Side-chain swaps in a nanobody against phosphoribosyl-AMP cyclohydrolase

Target, phosphoribosyl-AMP cyclohydrolase: MEARPLATPEEAWRIASSLRYRHIEGTVVAVVQDVETKEVLMVGHMDPIAVVLTLTTGLAHYYSTTRKRIWLKGETSGHYQIVKEFRSDCDGDAVVIKVVQIGAACHTGSRSCFESKYSLIKALKLSLRHG

Starting nanobody: QVQLQESGGGLVQAGGSLRLSCAASGRTSSSYLMGWFRQAPGTEREFVAAIAWNSNYTYYADSVKGRFTISIDKAKNTVYLQMNSLKPEDTAVYYCAALAPYTRRGPYDYWGQGTQVTVSS

In silico complex, binder last:
């Protein structure tokens, strides 16, 4: 599907101004989910202009804390994230975005940065008391 | 607090140019988003352009792309809007705006008083 704006520039400014950019380098945390599978694909950071660009283009933009700049996800690889939903948390310091992921979300080539070939720890079963 | 003061407005003929300035004082954070909005009589305030203070990344309304350029001078804490190829429909009061870093108690955006731009045909 083609990307479509989620907001006008005026609405995007208002939404961006309502968020609490209290994390590293003036950002909110962005949790990125596959819109179909609901799987978490990656976690990123958004400063105010990344939020505005994401909402007005319908394409996910992030702030790179290592490179100190905005980047359009997929600008080099073509692995864009077409945003279908943008939702803030109760504190306004994190957002969840639901995306159509083109290609791989992770720089390793995996669809998700959380695929299981890395560390996986599951909860232990609890013994139930017999009544 | 962030305080914003615009200057550079005036009367210009169609096809001409103006450069608006917005001097920012108070807290200067690398996470600020600075921008320009405009409002003509009887209309809603309209987004024009924005620039991220830290990264210098810019964003423009479609109606001004290719004609207007937003820039910053960090040493002077000043944001500029270079307006070229002006049209009568650019006539408006132009407002500088800033998104400040989160505070628990303050407003998250700040606005200047506005400067009039009038483009005659």
């Amino acid at each position: 599907m083609e990307a479509r704006p989620l907001a006008t520039p005026e609405e995007a400014w208002r939404i961006a101004s309502s968020l609490r950019y209290r994390h590293i380098e003036g950002t909110v945390v962005a949790v990125v989910q596959d819109v179909e599978t609901k799987e978490v694909l990656m976690v990123g950071h958004m400063d105010p202009i990344a939020v505005v660009l994401t909402l007005t283009t319908g394409l996910a933009h992030y702030y790179s804390t290592t490179r100190k700049r905005i980047w359009l996800k997929g600008e080099t690889s073509g692995h864009y994230q077409i945003v279908k939903e943008f939702r803030s948390d109760c504190d306004g310091d994190a957002v969840v975005i639901k995306v159509v992921q083109i290609g791989a979300a992770c720089h390793t080539g995996s669809r998700s940065c959380f695929e299981s070939k890395y560390s996986l720890i599951k909860a232990l079963k609890l013994s139930l008391r017999h009544g | 607090q962030v305080q914003l003061q615009e200057s550079g407005g005036g009367l210009v003929q169609a096809g001409g140019s103006l450069r608006l300035s917005c001097a920012a004082s108070g807290r200067t954070s690398s996470s600020y988003l600075m921008g320009w909005f405009r409002q003509a009589p009887g209309t809603e305030r309209e987004f024009v352009a924005a620039i991220a203070w830290n990264s210098n990344y810019t964003y423009y309304a479609d109606s001004v792309k290719g004609r207007f350029t937003i820039s910053i001078d960090k040493a002077k804490n000043t944001v500029y809007l270079q307006m070229n190829s002006l049209k009568p429909e650019d006539t408006a009061v132009y407002y500088c705006a800033a998104l400040a870093p989160y505070t628990r108690r303050g407003p998250y955006d700040y606005w200047g008083q506005g400067t009039q731009v009038t483009v005659s045909s």

The site spans two helical stretches of the target, around Trp13 and Ile49, and nearby loops including Leu19 to Arg22. Numbering is sequential along each chain, without an antibody scheme. All structures and outcomes here come from computation, not measurement. Each design makes swaps in the incumbent, the best nanobody so far, and is compared with it.

The first design swaps Tyr57 to Leu in CDR2, where the ring rests against target Ile49, Leu53 and Ile70. This is predicted to impair binding severely, and no reliable pose emerges. Leucine is hydrophobic too, but may lack the reach to cover this patch.

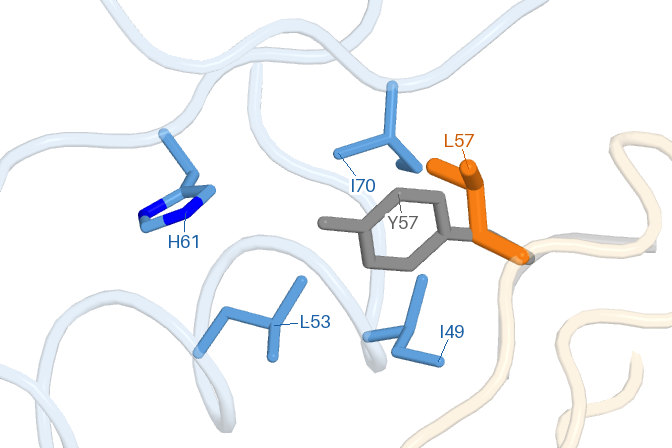
Tyr57 to Leu near target Ile49, Leu53 and Ile70, with the old side chain gray, the new one orange and target residues blue. These views use one predicted model apiece and draw its polar contacts as dashes; the text goes by what most predictions agree on, which may be fewer bonds.

Leu99 to Tyr and Arg104 to Lys come together in CDR3. The leucine contacts target Trp13, Ala16 and Ser17, while the arginine grazes Arg22. The calculation strongly disfavors the pair and leaves its placement uncertain. Lysine keeps the charge, so crowding by the tyrosine is the likelier cause.

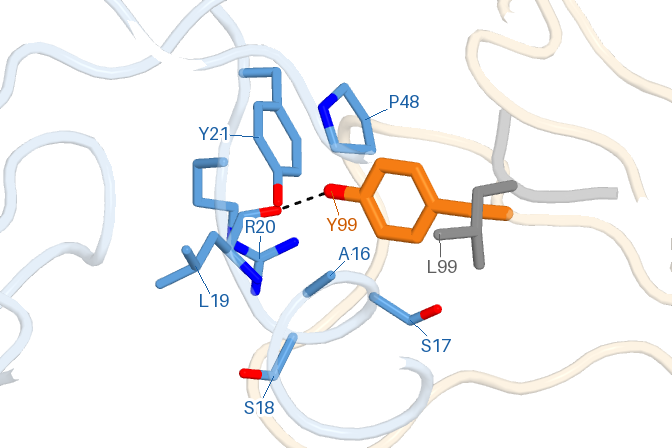
Leu99 to Tyr near target Ala16, Ser17 and Pro48.

Next, Leu33 to Thr in CDR1 accompanies Ser55 to Ile in CDR2. Leu33 sits against target Trp13, Pro48 and Ile49; Ser55 skims Lys68, Arg69 and Ile70. The complex is predicted to be greatly destabilized, with no dependable pose. Short, polar threonine may underfill a hydrophobic space.

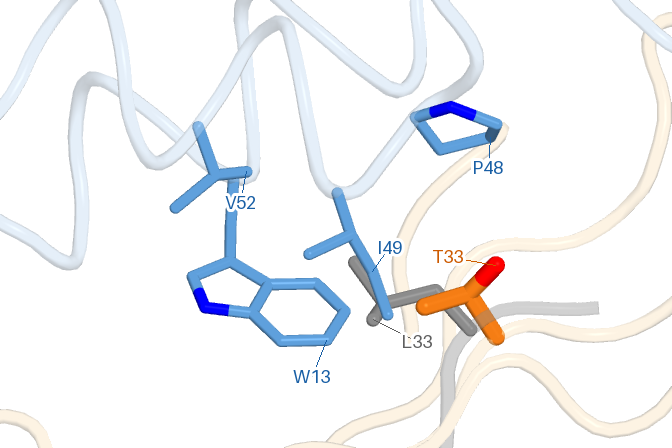
Leu33 to Thr near target Trp13, Pro48 and Ile49.

Another design swaps that same Leu33 to Phe, along with CDR3 Tyr108 to Ile, where the tyrosine meets target Ser17. Predicted binding is badly impaired and the docking is unresolved. A rigid ring may fit poorly at 33, although losing Tyr108 could matter as much.

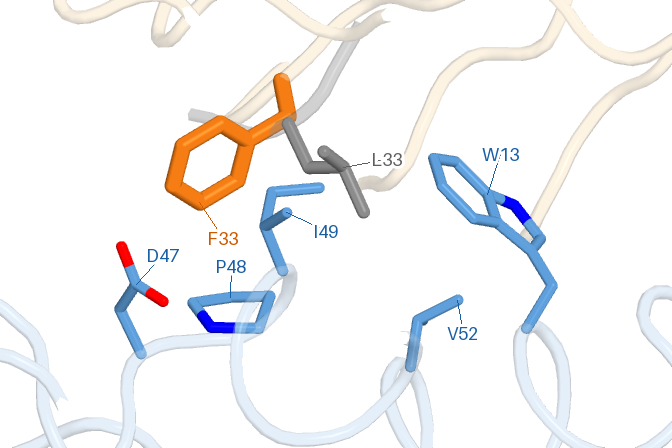
Leu33 to Phe near target Trp13, Pro48 and Ile49.

Tyr108 to Thr is paired with Asp109 to Leu. Both original CDR3 residues touch target Ser17, the aspartate only lightly. The calculation heavily disfavors this design and cannot place it reliably. Losing either the ring or the acidic group could be responsible.

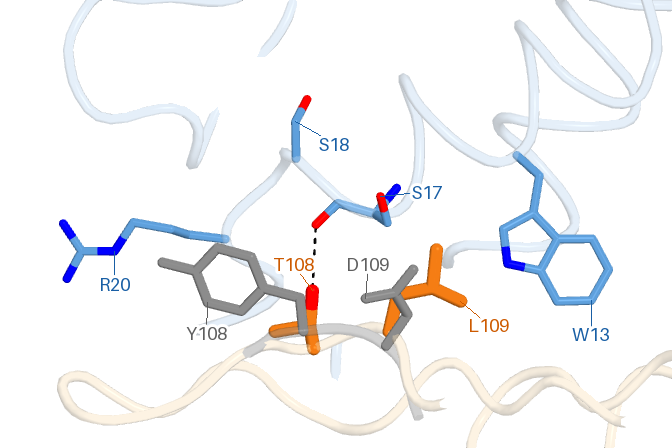
Tyr108 to Thr and Asp109 to Leu near target Trp13, Ser17 and Arg20.

Tyr108 to Ser again alters the contact with target Ser17, now alongside CDR2 Asn54 to Val, where the asparagine brushes target Tyr63 and Lys68. The swaps are predicted to impair binding. Ser108 hydrogen-bonds to the backbone of Ser17, and Val54 keeps only a faint contact with Tyr63. The new bond may not repay the lost aromatic surface.

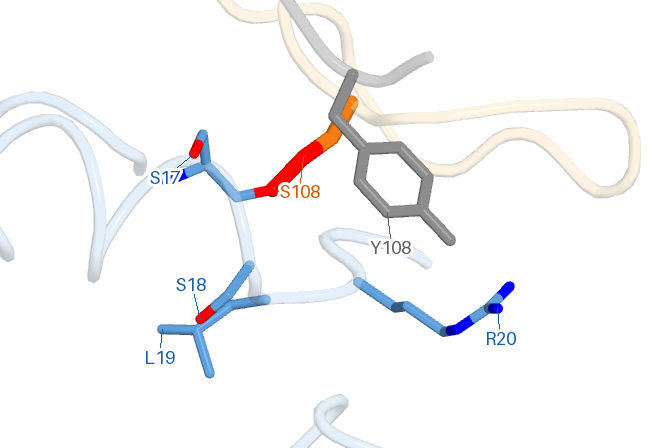
Tyr108 to Ser near target Ser17, Leu19 and Arg20.

In CDR2, Ala52 to Asn joins Tyr59 to Asp. The alanine touches target Ile49; the tyrosine lies across Val52, Leu53 and Thr56 and hydrogen-bonds to the threonine. A large destabilization of the complex is predicted, without a trustworthy pose. Both swaps bring polar groups to a mostly hydrophobic helix face, probably at a cost in desolvation.

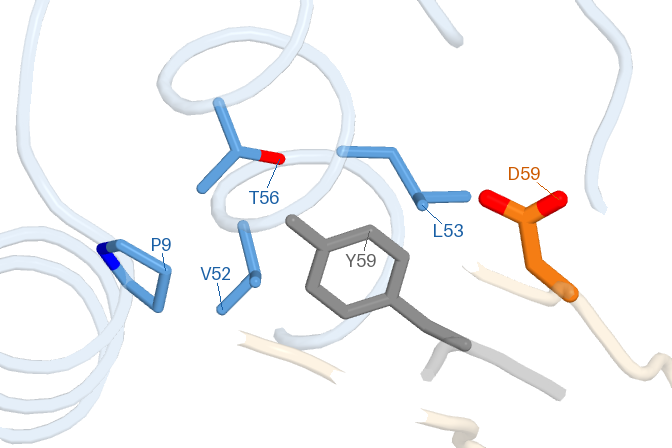
Tyr59 to Asp near target Val52, Leu53 and Thr56.

Ala98 to Asp changes a CDR3 residue that only grazes target Trp13. It is strongly disfavored by the calculation, which finds no settled arrangement. So light a contact explains little; the charge may be buried or may distort the loop's base.

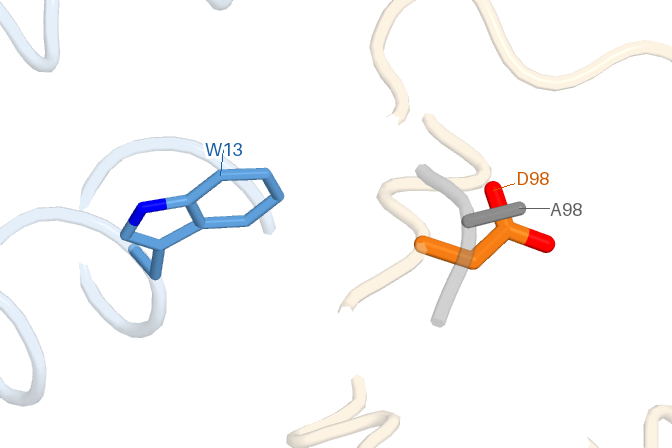
Ala98 to Asp near target Trp13.

Tyr57 to Arg and CDR3 Tyr102 to Phe replace rings that contact, respectively, the target's Ile49, Leu53 and Ile70 patch and its Arg20, Tyr21 and Arg22 loop. Binding is predicted to be sharply impaired, and the pose is uncertain. Like leucine, arginine probably cannot stand in for the ring at 57, though Phe102 may contribute.

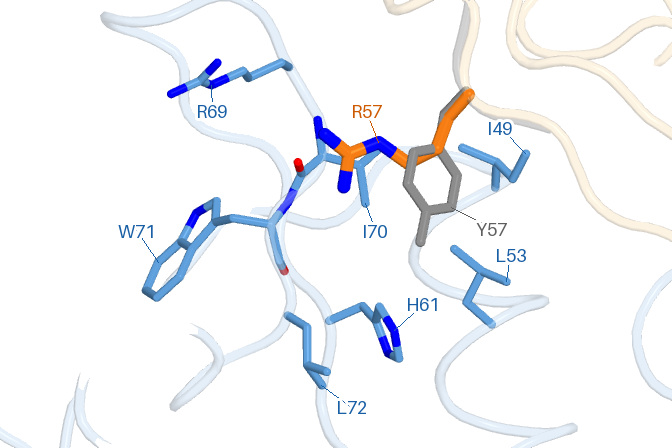
Tyr57 to Arg near target Ile49, Leu53 and Ile70.

Tyr102 to Phe, facing that same loop, recurs with Leu99 to Phe, where the leucine meets target Trp13, Ala16 and Ser17. The calculation again strongly disfavors the design and yields no credible docking. A ring may be too bulky at 99, but the missing hydroxyl at 102 remains a possible cause.

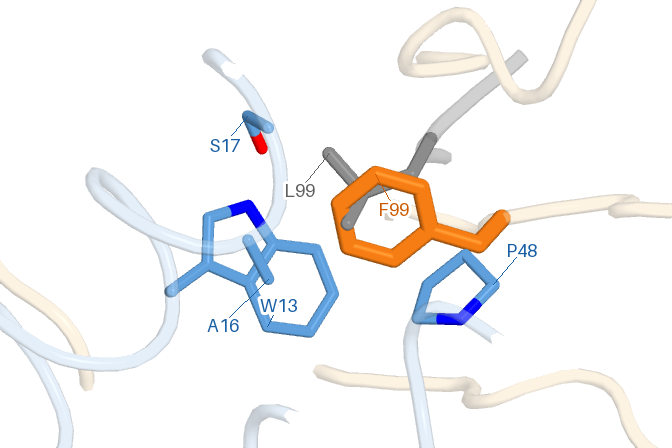
Leu99 to Phe near target Trp13, Ala16 and Ser17.

Leu33 to Met is combined with Tyr59 to Trp. The leucine contacts target Trp13, Pro48 and Ile49, and the tyrosine Val52, Leu53 and Thr56. Together the swaps are predicted to improve binding greatly, and this becomes the incumbent. Met33 trades Pro48 for Val52, while Trp59 keeps the tyrosine's partners, including a hydrogen bond to Thr56, and adds Pro9. Binder Ala50 now meets target Trp13, and binder Tyr102 loses target Arg22. A flexible chain and a broader ring probably cover the helices more fully, though their shares cannot be separated.

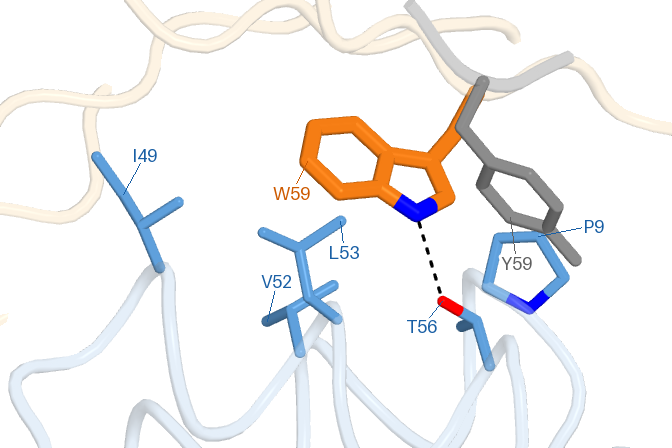
Tyr59 to Trp near target Pro9, Val52, Leu53 and Thr56.

Met33 to Asn and Trp59 to Leu then replace the residues covering target Trp13, Ile49 and Val52, and Pro9, Val52, Leu53 and Thr56, respectively. The design is predicted to destabilize the complex severely and has no reliable pose. Asparagine likely suits the hydrophobic surface poorly, and leucine cannot hydrogen-bond through its side chain.

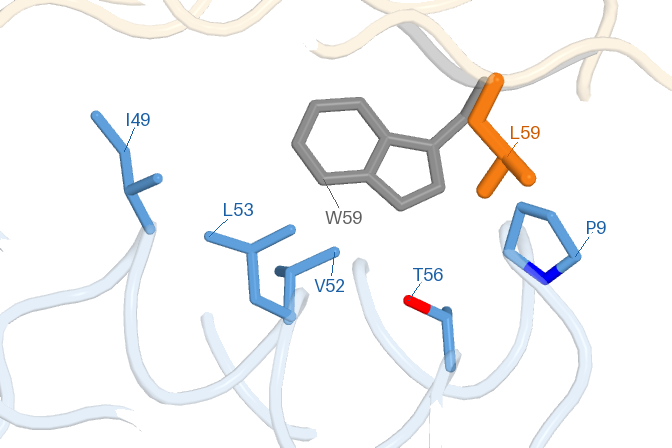
Trp59 to Leu near target Pro9, Val52, Leu53 and Thr56.

Arg104 to Asp comes with Tyr108 to Val. In the incumbent, the arginine has no persistent partner and the tyrosine lies against target Leu19 and Arg20. The calculation disfavors the pair. Asp104 also finds no steady partner, and Val108 contacts Ser17 instead, while binder Tyr102 picks up target Arg20, Tyr21 and Arg22. Valine may be too short to reach the loop.

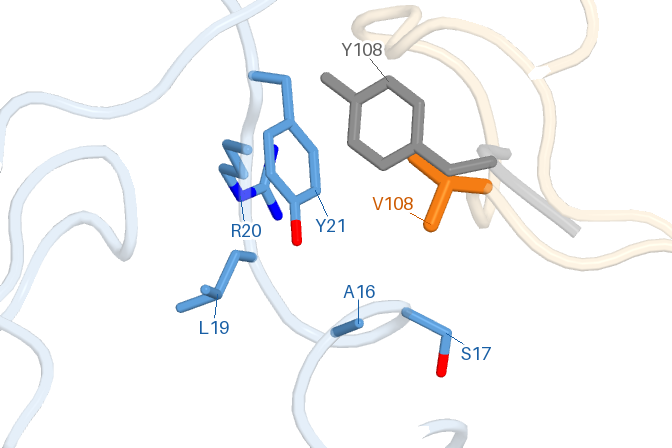
Tyr108 to Val near target Ser17, Leu19 and Arg20.

Pro101 to Ser alters a CDR3 residue touching target Tyr21 and Pro48. Predicted binding is essentially unchanged, so the incumbent stays. Serine keeps both contacts and adds Gly26, hydrogen-bonding to its backbone, but binder Ala52 loses target Ile49. Gain and loss may cancel.

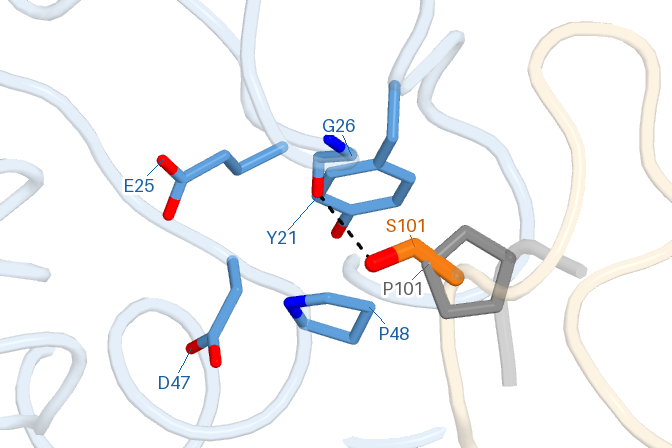
Pro101 to Ser near target Tyr21, Gly26 and Pro48.

Gly35 to Gln in CDR1 is tried with Leu99 to Tyr. The glycine skims target Trp13, and the leucine now contacts Trp13, Ser17 and Pro48. Predicted binding is heavily impaired, with the placement unresolved. Both swaps add bulk beside Trp13, where room is probably scarce.

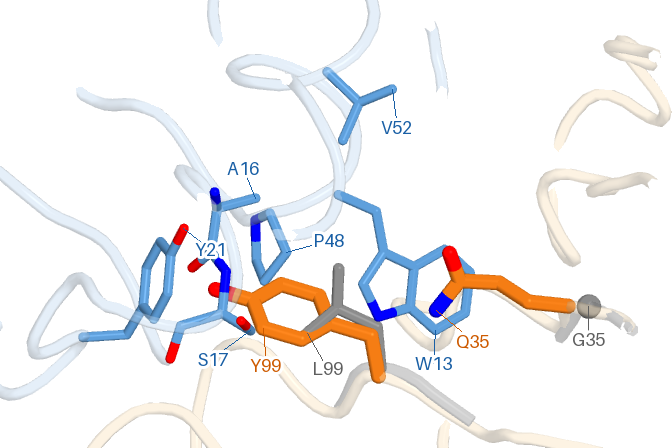
Gly35 to Gln and Leu99 to Tyr near target Trp13, Ser17 and Pro48.

Tyr32 to Ser removes a CDR1 ring in marginal contact with target Ile49. The swap is predicted to stabilize the complex and is carried forward. Ser32 is just as marginal, but neighboring binder Ser31 now touches target Asp47 and hydrogen-bonds to it. The smaller side chain may let the loop settle closer.

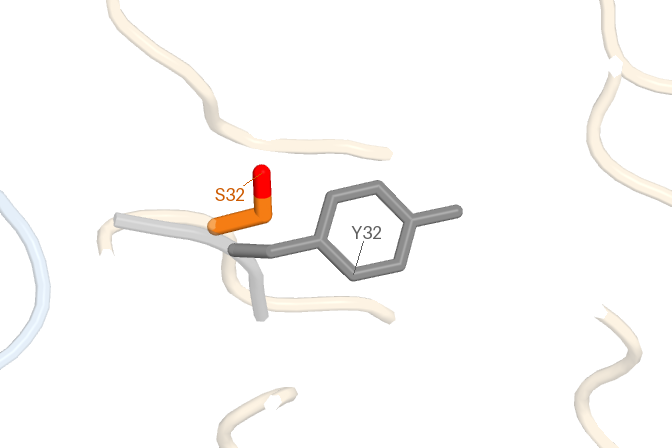
Tyr32 to Ser, with no target residue near enough to be drawn.

Ala50 to Ile in CDR2 accompanies Pro101 to Val. The alanine meets target Trp13, and the proline Tyr21, Gly26 and Pro48. This design is disfavored by the calculation. Both new residues keep those partners, but binder Ser31 loses its hold on target Asp47. The branched side chains may nudge the nanobody out of position.

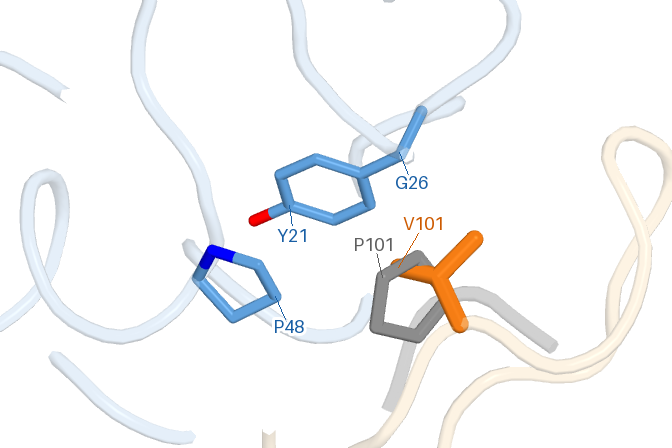
Pro101 to Val near target Tyr21, Gly26 and Pro48.

Leu99 to Ile is paired with Asp109 to Glu. The leucine contacts target Trp13, Ala16, Ser17 and Pro48, and the aspartate Ser17. The pair is predicted to improve binding and becomes the incumbent. Both retain their partners, and Glu109 adds a hydrogen bond to Trp13. Binder Met33 gains target Pro48, while binder Tyr108 loses target Leu19. Glutamate's longer reach is a plausible reason, though isoleucine's shape may also help.

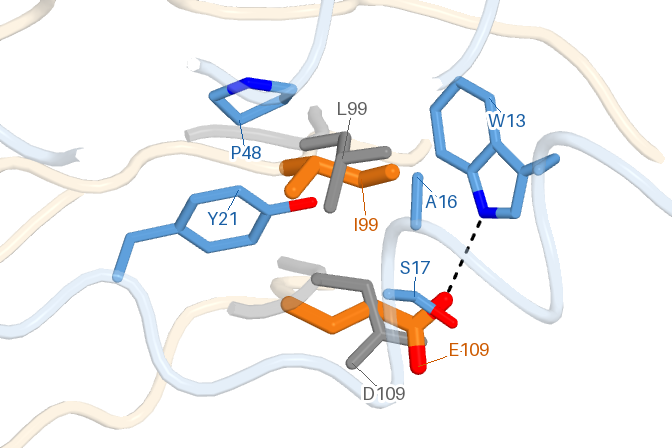
Leu99 to Ile and Asp109 to Glu near target Trp13, Ala16, Ser17 and Pro48.

That design is the best overall. It carries Ser32, Met33, Trp59, Ile99 and Glu109, has a confidently modelled interface, and is predicted to bind far better than the starting nanobody.

Final nanobody: QVQLQESGGGLVQAGGSLRLSCAASGRTSSSSMMGWFRQAPGTEREFVAAIAWNSNYTWYADSVKGRFTISIDKAKNTVYLQMNSLKPEDTAVYYCAAIAPYTRRGPYEYWGQGTQVTVSS

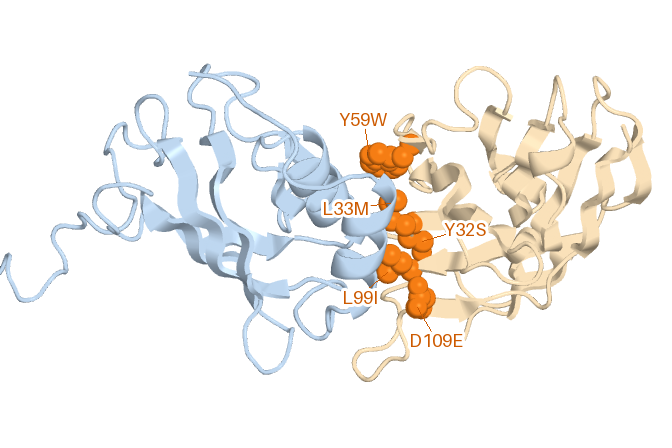
The final complex, with the target pale blue, the nanobody pale orange and side chains that differ from the start as orange spheres.

The predictions favor a close hydrophobic fit around target Trp13, supplied by binder Met33, Phe37, Ala50, Ala97 and Ile99. They favor flexible methionine at 33 and an aliphatic side chain of leucine's size at 99. Along the target helix bearing Val52, Leu53 and Thr56, they favor aromatics: tyrosine at 57 and a broad, hydrogen-bonding tryptophan at 59. Framework Phe47 covers target Pro9 and Glu10, and binder Tyr108 covers target Arg20 and Tyr21.

Polar contacts complete the favored interface, with binder Glu109 bonding to target Trp13 and binder Ser31 to target Asp47, apparently helped by a small residue at 32. Position 101 accepts proline or serine. The predictions argue against aspartate at 98 and losing the ring at 57. Less certainly, since these swaps came in pairs, they argue against rings at 33 or 99, short polar residues at 33 or 59, added bulk at 35 or 50, and smaller residues at 108.